# A nanobody against galactose-6-phosphate isomerase subunit LacB

The target was the LacB subunit of bacterial galactose-6-phosphate isomerase.

Target sequence: MKIALGCDHIVTDIKDKLKEKLTKDGHQVIDVGTYDFVRTHYPIFGQNAAELVVNKKADIAVIICGTGVGISNSAQKVKGARVALVRDLTQARFARKQYDANIIAFGGKITGLGIIEEAIDIFIRTKFRGDRKVVEYLDSIVKEYKEVSFAKELKDWDEGKYHD

Starting nanobody, numbered sequentially along the chain: QVQLQESGGGLVQAGGSLRLSCAKSGRGYTLITMGWFRQAPGKEREFVAAIRLASGDTNYADSVKGRFTILRDKGMNTAYLQMNSLEPEDTAVYYCAATVSPGMAEEDFLFWGQGTQVTVSS

The predicted pose of the binder on its target:
Amino acid sequence: MKIALGCDHIVTDIKDKLKEKLTKDGHQVIDVGTYDFVRTHYPIFGQNAAELVVNKKADIAVIICGTGVGISNSAQKVKGARVALVRDLTQARFARKQYDANIIAFGGKITGLGIIEEAIDIFIRTKFRGDRKVVEYLDSIVKEYKEVSFAKELKDWDEGKYHD
Amino acid sequence: QVQLQESGGGLVQAGGSLRLSCAKSGRGYTLITMGWFRQAPGKEREFVAAIRLASGDTNYADSVKGRFTILRDKGMNTAYLQMNSLEPEDTAVYYCAATVSPGMAEEDFLFWGQGTQVTVSS
């Protein structure tokens, strides 16, 4: 399976461990960053992971930030993304089973790595059994979003403007 | 959806200079790495140069080090290739490429331009 993998700078170590695990499990990982602990703008990585999924360059995405809230919200803005921010195995299962989520998100400061790994396995293995009409309706609400450039935000972060 | 448009190719005498440009159009993605590859007639496509758009970190093929410079414009998702001291062996179709990862191997690039011809005459 092709899996897009994205994170912010807070949890890069967790992302790297997940990359190793998913690769050992025989998946093709498309690692969209970030790649170090230098402060960065998490919507970039959420957006790029989601774009890979909705354009069928990846089958699913796994995205992580400190709490999961920011990266999941930004990925959800991409038309066709069905993002589930989960904390446990029940949410991981229902995300796939009920809503056919194509992106699973975690807070690396919230959920331990063992649960994250098992939740990803459940998310991958669980078959959709919900109402397809509900999923199609939800997909139809989101319109195309205007392309944005994060160049200014990247520059501002490199220069420390978000930190006094 | 993403399209890359090259410009700036043409005919130049040996020792001369050209600047290639490549701009992203189309919706979606924030590009992380852009690069240039080239293909001479009868040869395989080869790496020329690449740049990480955020950091400005670069990598060059040995054959072009010191003569070619890759540059970027963060705000426009645009890369440039300044080619100085051109020689006939630099004659090729030059392709812009881009991706959403920091990888710079040919297989890491997801988006490719149509190519622009550079011809260096003696």
């Amino acid at each position: 399976m092709k899996i897009a993998l994205g994170c912010d700078h807070i949890v890069t170590d967790i992302k790297d461990k997940l990359k190793e695990k998913l690769t050992k499990d025989g998946h093709q990982v498309i690692d969209v960053g970030t790649y170090d602990f230098v402060r960065t703008h998490y919507p970039i990585f959420g957006q790029n992971a989601a774009e890979l999924v909705v354009n069928k360059k990846a089958d699913i995405a796994v995205i992580i930030c400190g709490t999961g809230v920011g990266i999941s919200n930004s990925a959800q803005k991409v038309k066709g993304a069905r993002v589930a921010l989960v904390r446990d195995l029940t949410q991981a299962r229902f995300a796939r089973k009920q809503y056919d989520a194509n992106i699973i998100a975690f807070g690396g400061k919230i959920t331990g790595l063992g649960i994250i790994e098992e939740a990803i396995d459940i998310f991958i293995r669980t078959k959709f059994r919900g109402d397809r009409k509900v999923v199609e309706y939800l997909d139809s609400i989101v319109k195309e979003y205007k392309e944005v450039s994060f160049a200014k935000e990247l520059k501002d972060w490199d220069e420390g403007k978000y930190h006094d | 959806q993403v399209q890359l448009q090259e410009s700036g190719g043409g005919l130049v005498q040996a020792g001369g200079s050209l600047r290639l440009s490549c701009a992203k159009s189309g919706r979606g993605y924030t590009l992380i790495t852009m690069g240039w590859f080239r293909q001479a007639p009868g040869k395989e496509r080869e790496f020329v140069a690449a740049i990480r758009l955020a950091s400005g970190d670069t990598n060059y093929a040995d054959s072009v080090k010191g003569r070619f410079t890759i540059l970027r414009d963060k705000g426009m998702n645009t890369a440039y290739l300044q080619m100085n001291s051109l020689e006939p062996e630099d004659t090729a179709v030059y392709y812009c490429a881009a991706t959403v990862s920091p990888g710079m191997a040919e297989e890491d690039f997801l988006f490719w331009g149509q190519g622009t011809q550079v011809t260096v005459s003696s």

Every structure and outcome described here came from computational prediction, and no binding was measured experimentally.

## CDR3 and CDR2

The first step, Pro102Glu in the nanobody's CDR3, ranked better than the starting design. Proline had rested against the target's Tyr35. Glutamate kept that contact and added a hydrogen bond to Tyr35 through its backbone, which probably outweighed its closeness to the target's negatively charged Asp31. This variant became the template, the best design so far and the basis for subsequent changes.

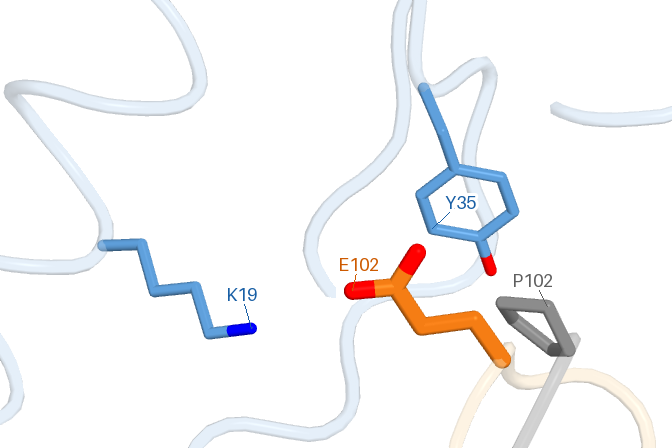
Pro102Glu near target Lys19 and Tyr35, with the old side chain in gray, the new one in orange and target residues in blue. Only one of the repeated predictions is pictured each time, with dashes for its possible hydrogen bonds; only those that persist from model to model count as bonds in the text.

Ala54Glu, in CDR2, ranked worse and was dropped. Alanine had lain against the target's Trp157, whereas glutamate gave up that contact and brought a negative charge near target Asp158, a likely source of repulsion. The binder's Thr30 also lost touch with Leu154.

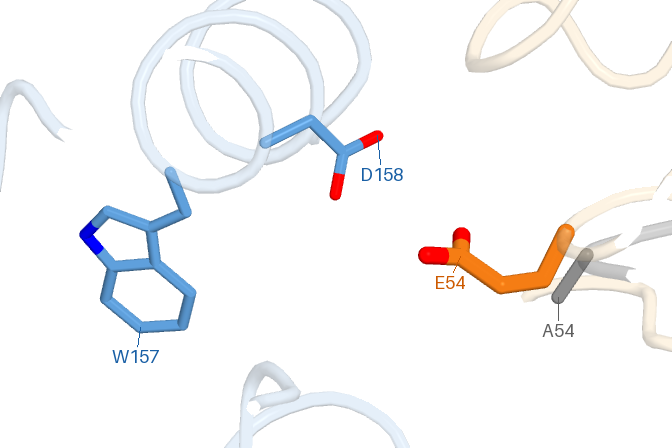
Ala54Glu with target Trp157 and Asp158.

Together, Leu110Lys and Phe111Leu in CDR3 ranked far worse, and the nanobody could no longer be placed reliably. Leu110 had only grazed the target's Leu52 and Lys57, and Phe111 only Lys57. Such light contacts hardly explain the collapse, and neither change can be blamed alone.

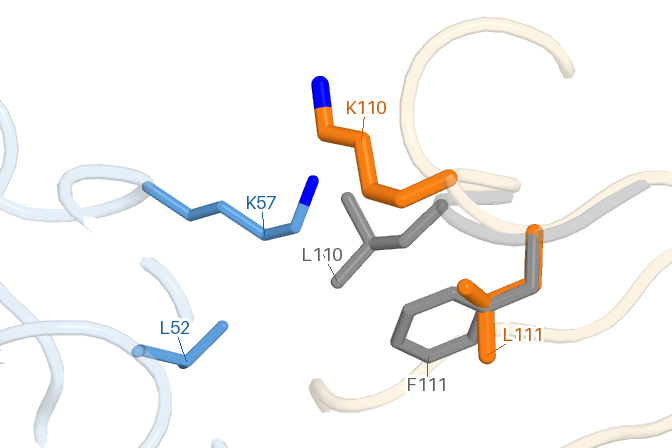
Leu110Lys and Phe111Leu overlaid on the template's pose, with target Leu52 and Lys57.

Ala54Pro left the ranking about the same, so the template stood. Proline met the target's Trp157 just as alanine had, suggesting that either compact, nonpolar residue suited the indole ring.

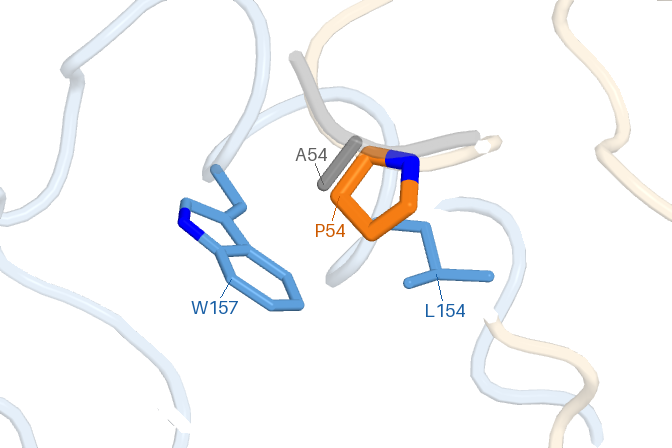
Ala54Pro with target Leu154 and Trp157.

## CDR1 against the Asn48–Asn55 helix

Tyr29Asp, in CDR1, ranked far worse. The tyrosine had lain across Glu51 and Leu52 of a target helix, hydrogen bonding to the Glu51 backbone and to Asn55. With aspartate, which is shorter and carries the same charge as Glu51, no dependable binding mode emerged.

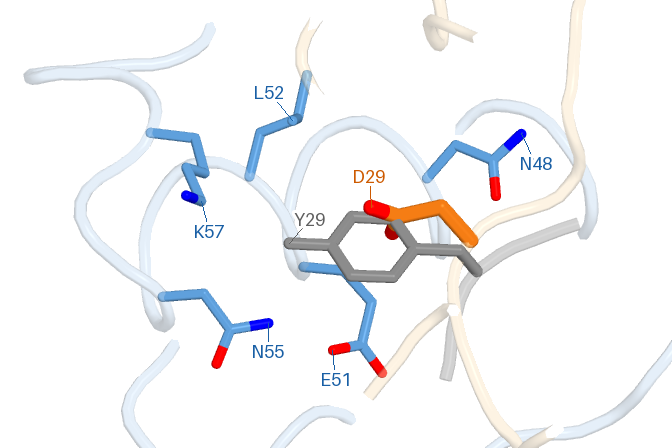
Tyr29Asp with target Asn48, Glu51, Leu52 and Asn55.

Tyr29Leu also ranked far worse, again leaving the complex uncertain. Leucine is uncharged and hydrophobic, but lacks the flat ring and the hydroxyl. The two results suggested that the site needed tyrosine's combination of reach, surface and hydrogen bonding.

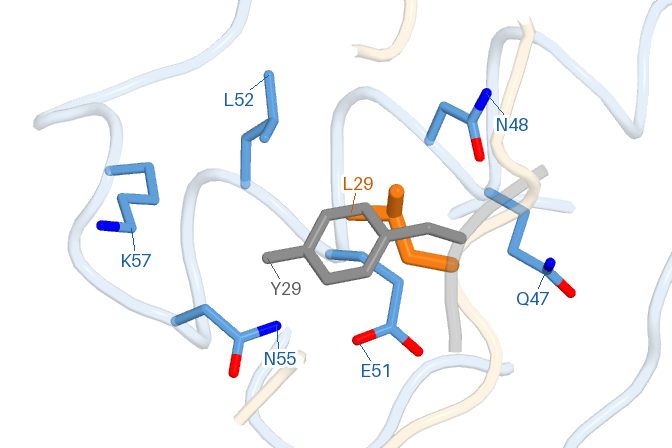
Tyr29Leu with target Glu51, Leu52, Asn55 and Lys57.

## CDR3 around Tyr35, with changes in the other loops

Ser101Ile with Glu102Tyr ranked worse. Serine had just brushed the target's Ile30, Asp31 and Tyr35; isoleucine pressed against Asp31 and Val32, while Tyr102 retained both kinds of contact with Tyr35. Over in CDR1, however, Tyr29 lost its hydrogen bond to Asn55 and Thr30 its contact with Leu154. The added bulk may have nudged the nanobody out of position.

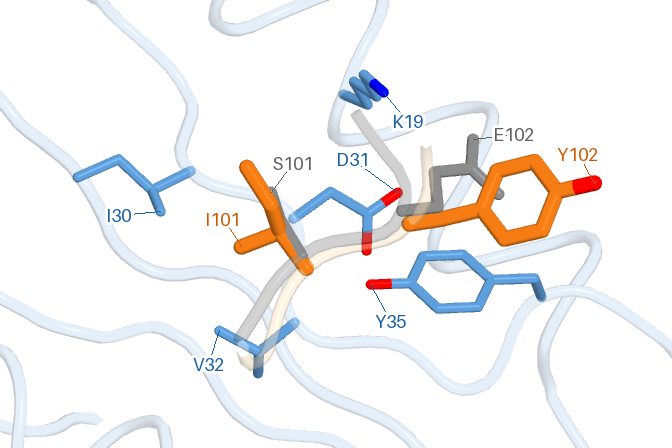
Ser101Ile and Glu102Tyr with target Ile30, Asp31, Val32 and Tyr35.

Combining Glu102Val with Leu110Asp ranked far worse. No trustworthy complex remained to show what became of residue 102's hold on target Tyr35, or of residue 110's slight contact with Leu52 and Lys57. Either change could have been responsible.

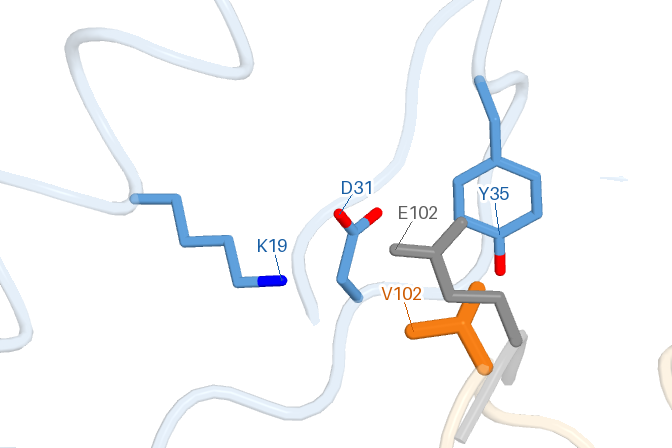
Glu102Val overlaid on the template's pose, with target Lys19, Asp31 and Tyr35.

Tyr29Asn, paired with Arg52Gly in the binder's CDR2, ranked far worse and left the placement unresolved. Arg52 had made no lasting contact with the target, though it may have supported its own loop. Given the single changes at position 29, losing the tyrosine from the target helix was probably enough.

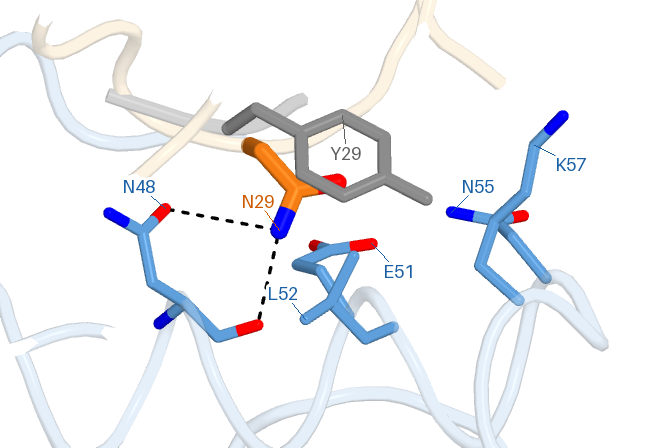
Tyr29Asn with target Asn48, Glu51, Leu52 and Asn55.

Glu102Asn and Ala105Arg together ranked better, and both entered the template. Asparagine preserved the contact and backbone hydrogen bond with target Tyr35 while removing the negative charge near Asp31. Residue 105 had no persistent target contact before or after. Relief of repulsion is a plausible explanation, although the two changes were not separated.

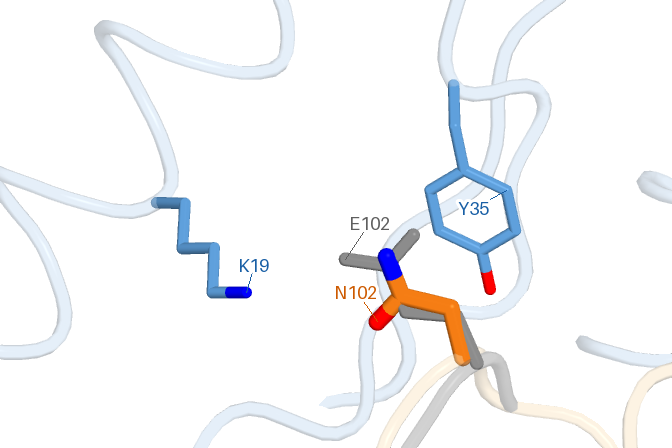
Glu102Asn with target Lys19 and Tyr35.

## CDR2 and CDR1 along the Leu154–Asp158 helix

Ser55Lys plus Gly56Val, both in CDR2, ranked better and were carried forward. Neither original residue had engaged the target consistently. Lys55 now formed a salt bridge with Asp36, lay against Trp157 and hydrogen bonded through its backbone to Asp158, which Val56 touched lightly. The binder's Leu53 and Ala54 also reached Leu154, and Thr30 gained a hydrogen bond to the Phe150 backbone. The pair seemed to seat CDR2 on this acidic, aromatic patch.

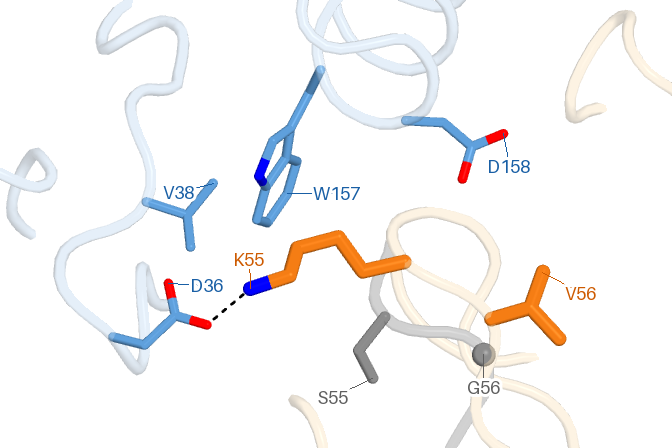
Ser55Lys and Gly56Val with target Asp36, Val38, Trp157 and Asp158.

On this template, Tyr29Asn with Leu110Asp ranked far worse, with no reliable docking. The changes removed both the tyrosine that spanned target Glu51 to Asn55 and the leucine that skimmed Leu52 and Lys57. The new CDR2 contacts evidently could not compensate.

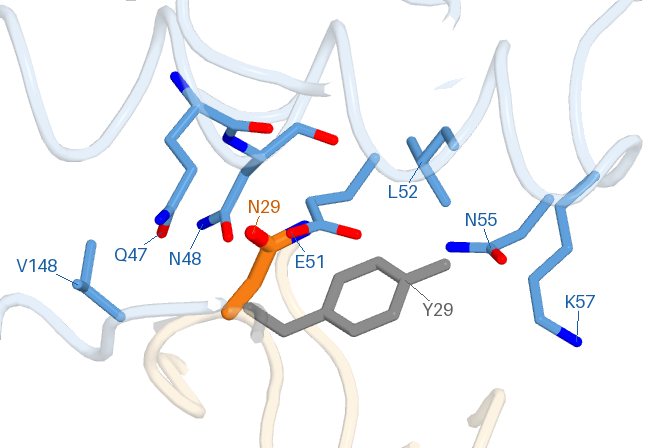
Tyr29Asn overlaid on the template's pose, with target Glu51, Leu52, Asn55 and Lys57.

Thr30Val with Ala54Ser ranked worse. Valine kept threonine's contacts with target Ile44, Phe150 and Leu154 and its backbone bond to Asn48, but, lacking a hydroxyl, lost the hydrogen bond to the Phe150 backbone. Ser54 held on to Trp157 but not Leu154 or Asp158. The binder's Lys55 also let go of Trp157 and its backbone bond to Asp158, and framework Met76 left Lys155. The cost may have come from this general loosening.

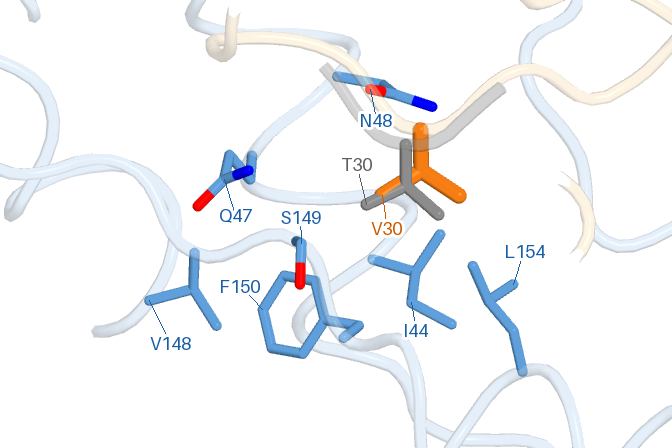
Thr30Val with target Ile44, Asn48, Phe150 and Leu154.

Ala54Pro, this time alongside Asn102Arg, ranked better, and the pair joined the template. Pro54 kept only Trp157 of alanine's partners, and Arg102 stayed against Tyr35 without the backbone hydrogen bond. The binder's Ile32 and Leu53 gained contact with Trp157, and the Gly28 backbone bonded to Glu147. Meanwhile Thr30 parted from Phe150 and Lys55 lost its salt bridge. Closer packing around Trp157, or a positive charge near the target's Asp31, may have tipped the balance. Proline had made little difference on an earlier template, but that does not establish arginine as the cause.

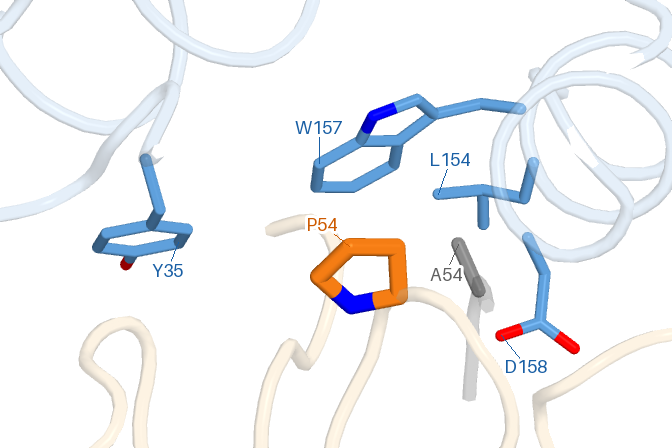
Ala54Pro with target Tyr35, Leu154, Trp157 and Asp158.

Lys55Thr ranked far worse. Lysine's backbone had been hydrogen bonded to target Asp158, whereas threonine made no stable contact. The binder's Ile32 and Leu53 came away from Trp157, and Leu53 from Leu154 too. A short, β-branched side chain may have disfavored the loop shape behind these contacts.

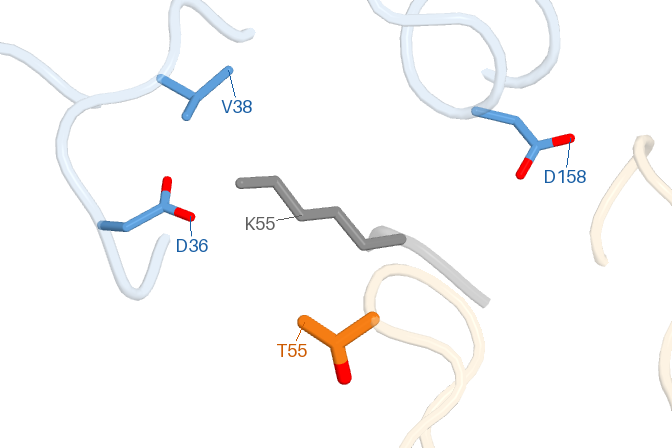
Lys55Thr with target Asp36, Val38 and Asp158.

Lys55Tyr ranked better and was kept. Tyrosine preserved the backbone bonds to Asp158 and added a hydrogen bond to target Asp36, although Leu53 slipped off Leu154. Position 55 therefore seemed to need a long side chain able to donate a hydrogen bond, with or without a positive charge.

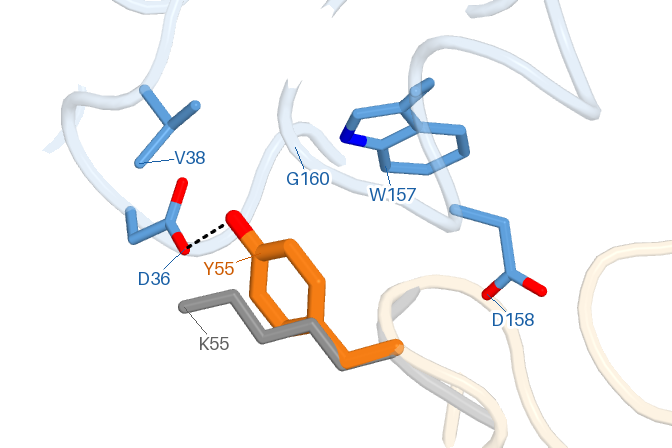
Lys55Tyr with target Asp36, Val38, Trp157 and Asp158.

## The whole interface

That last template was the best design overall. It carried Ala54Pro, Ser55Tyr, Gly56Val, Pro102Arg and Ala105Arg, ranked far better than the start, and had a confidently predicted interface.

Final nanobody: QVQLQESGGGLVQAGGSLRLSCAKSGRGYTLITMGWFRQAPGKEREFVAAIRLPYVDTNYADSVKGRFTILRDKGMNTAYLQMNSLEPEDTAVYYCAATVSRGMREEDFLFWGQGTQVTVSS

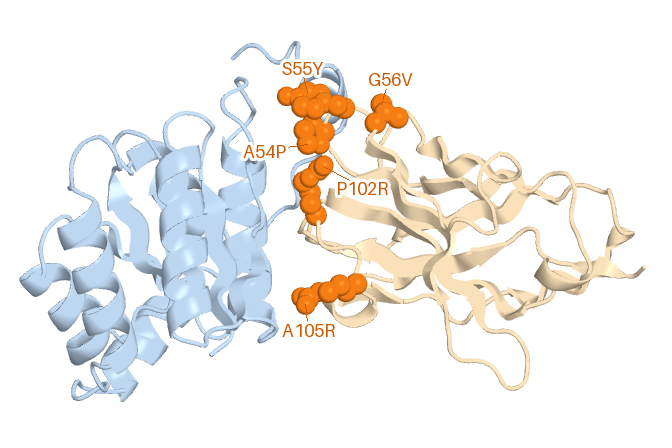
The final complex, with the target in pale blue, the nanobody in pale orange and side chains that differ from the start as orange spheres.

## What LacB wants from a binder

The predictions favor tyrosine at binder position 29, against the target's Glu51, Leu52 and Asn55; every variant without it ranked far worse. Beside it, Thr30 met Ile44, Asn48 and Leu154, and Val100 covered Asn48 and Leu52. A salt bridge from framework Lys24 to target Glu147 appeared in both the starting and final designs, though it was never probed.

Around the target's Trp157, the predictions favor nonpolar side chains: Ile32, Leu53, and alanine or proline at 54. Position 55 did best with tyrosine, followed by lysine, long residues that could reach Asp36 while their backbone bonded to Asp158. Position 102 accepted varied side chains against Tyr35, and the better-ranked designs carried asparagine or arginine there.

The predictions argue against an acidic residue at 54 and threonine at 55. More tentatively, because these were tested only in pairs, they also argue against adding bulk at both 101 and 102, and against replacing Leu110 with a charged residue.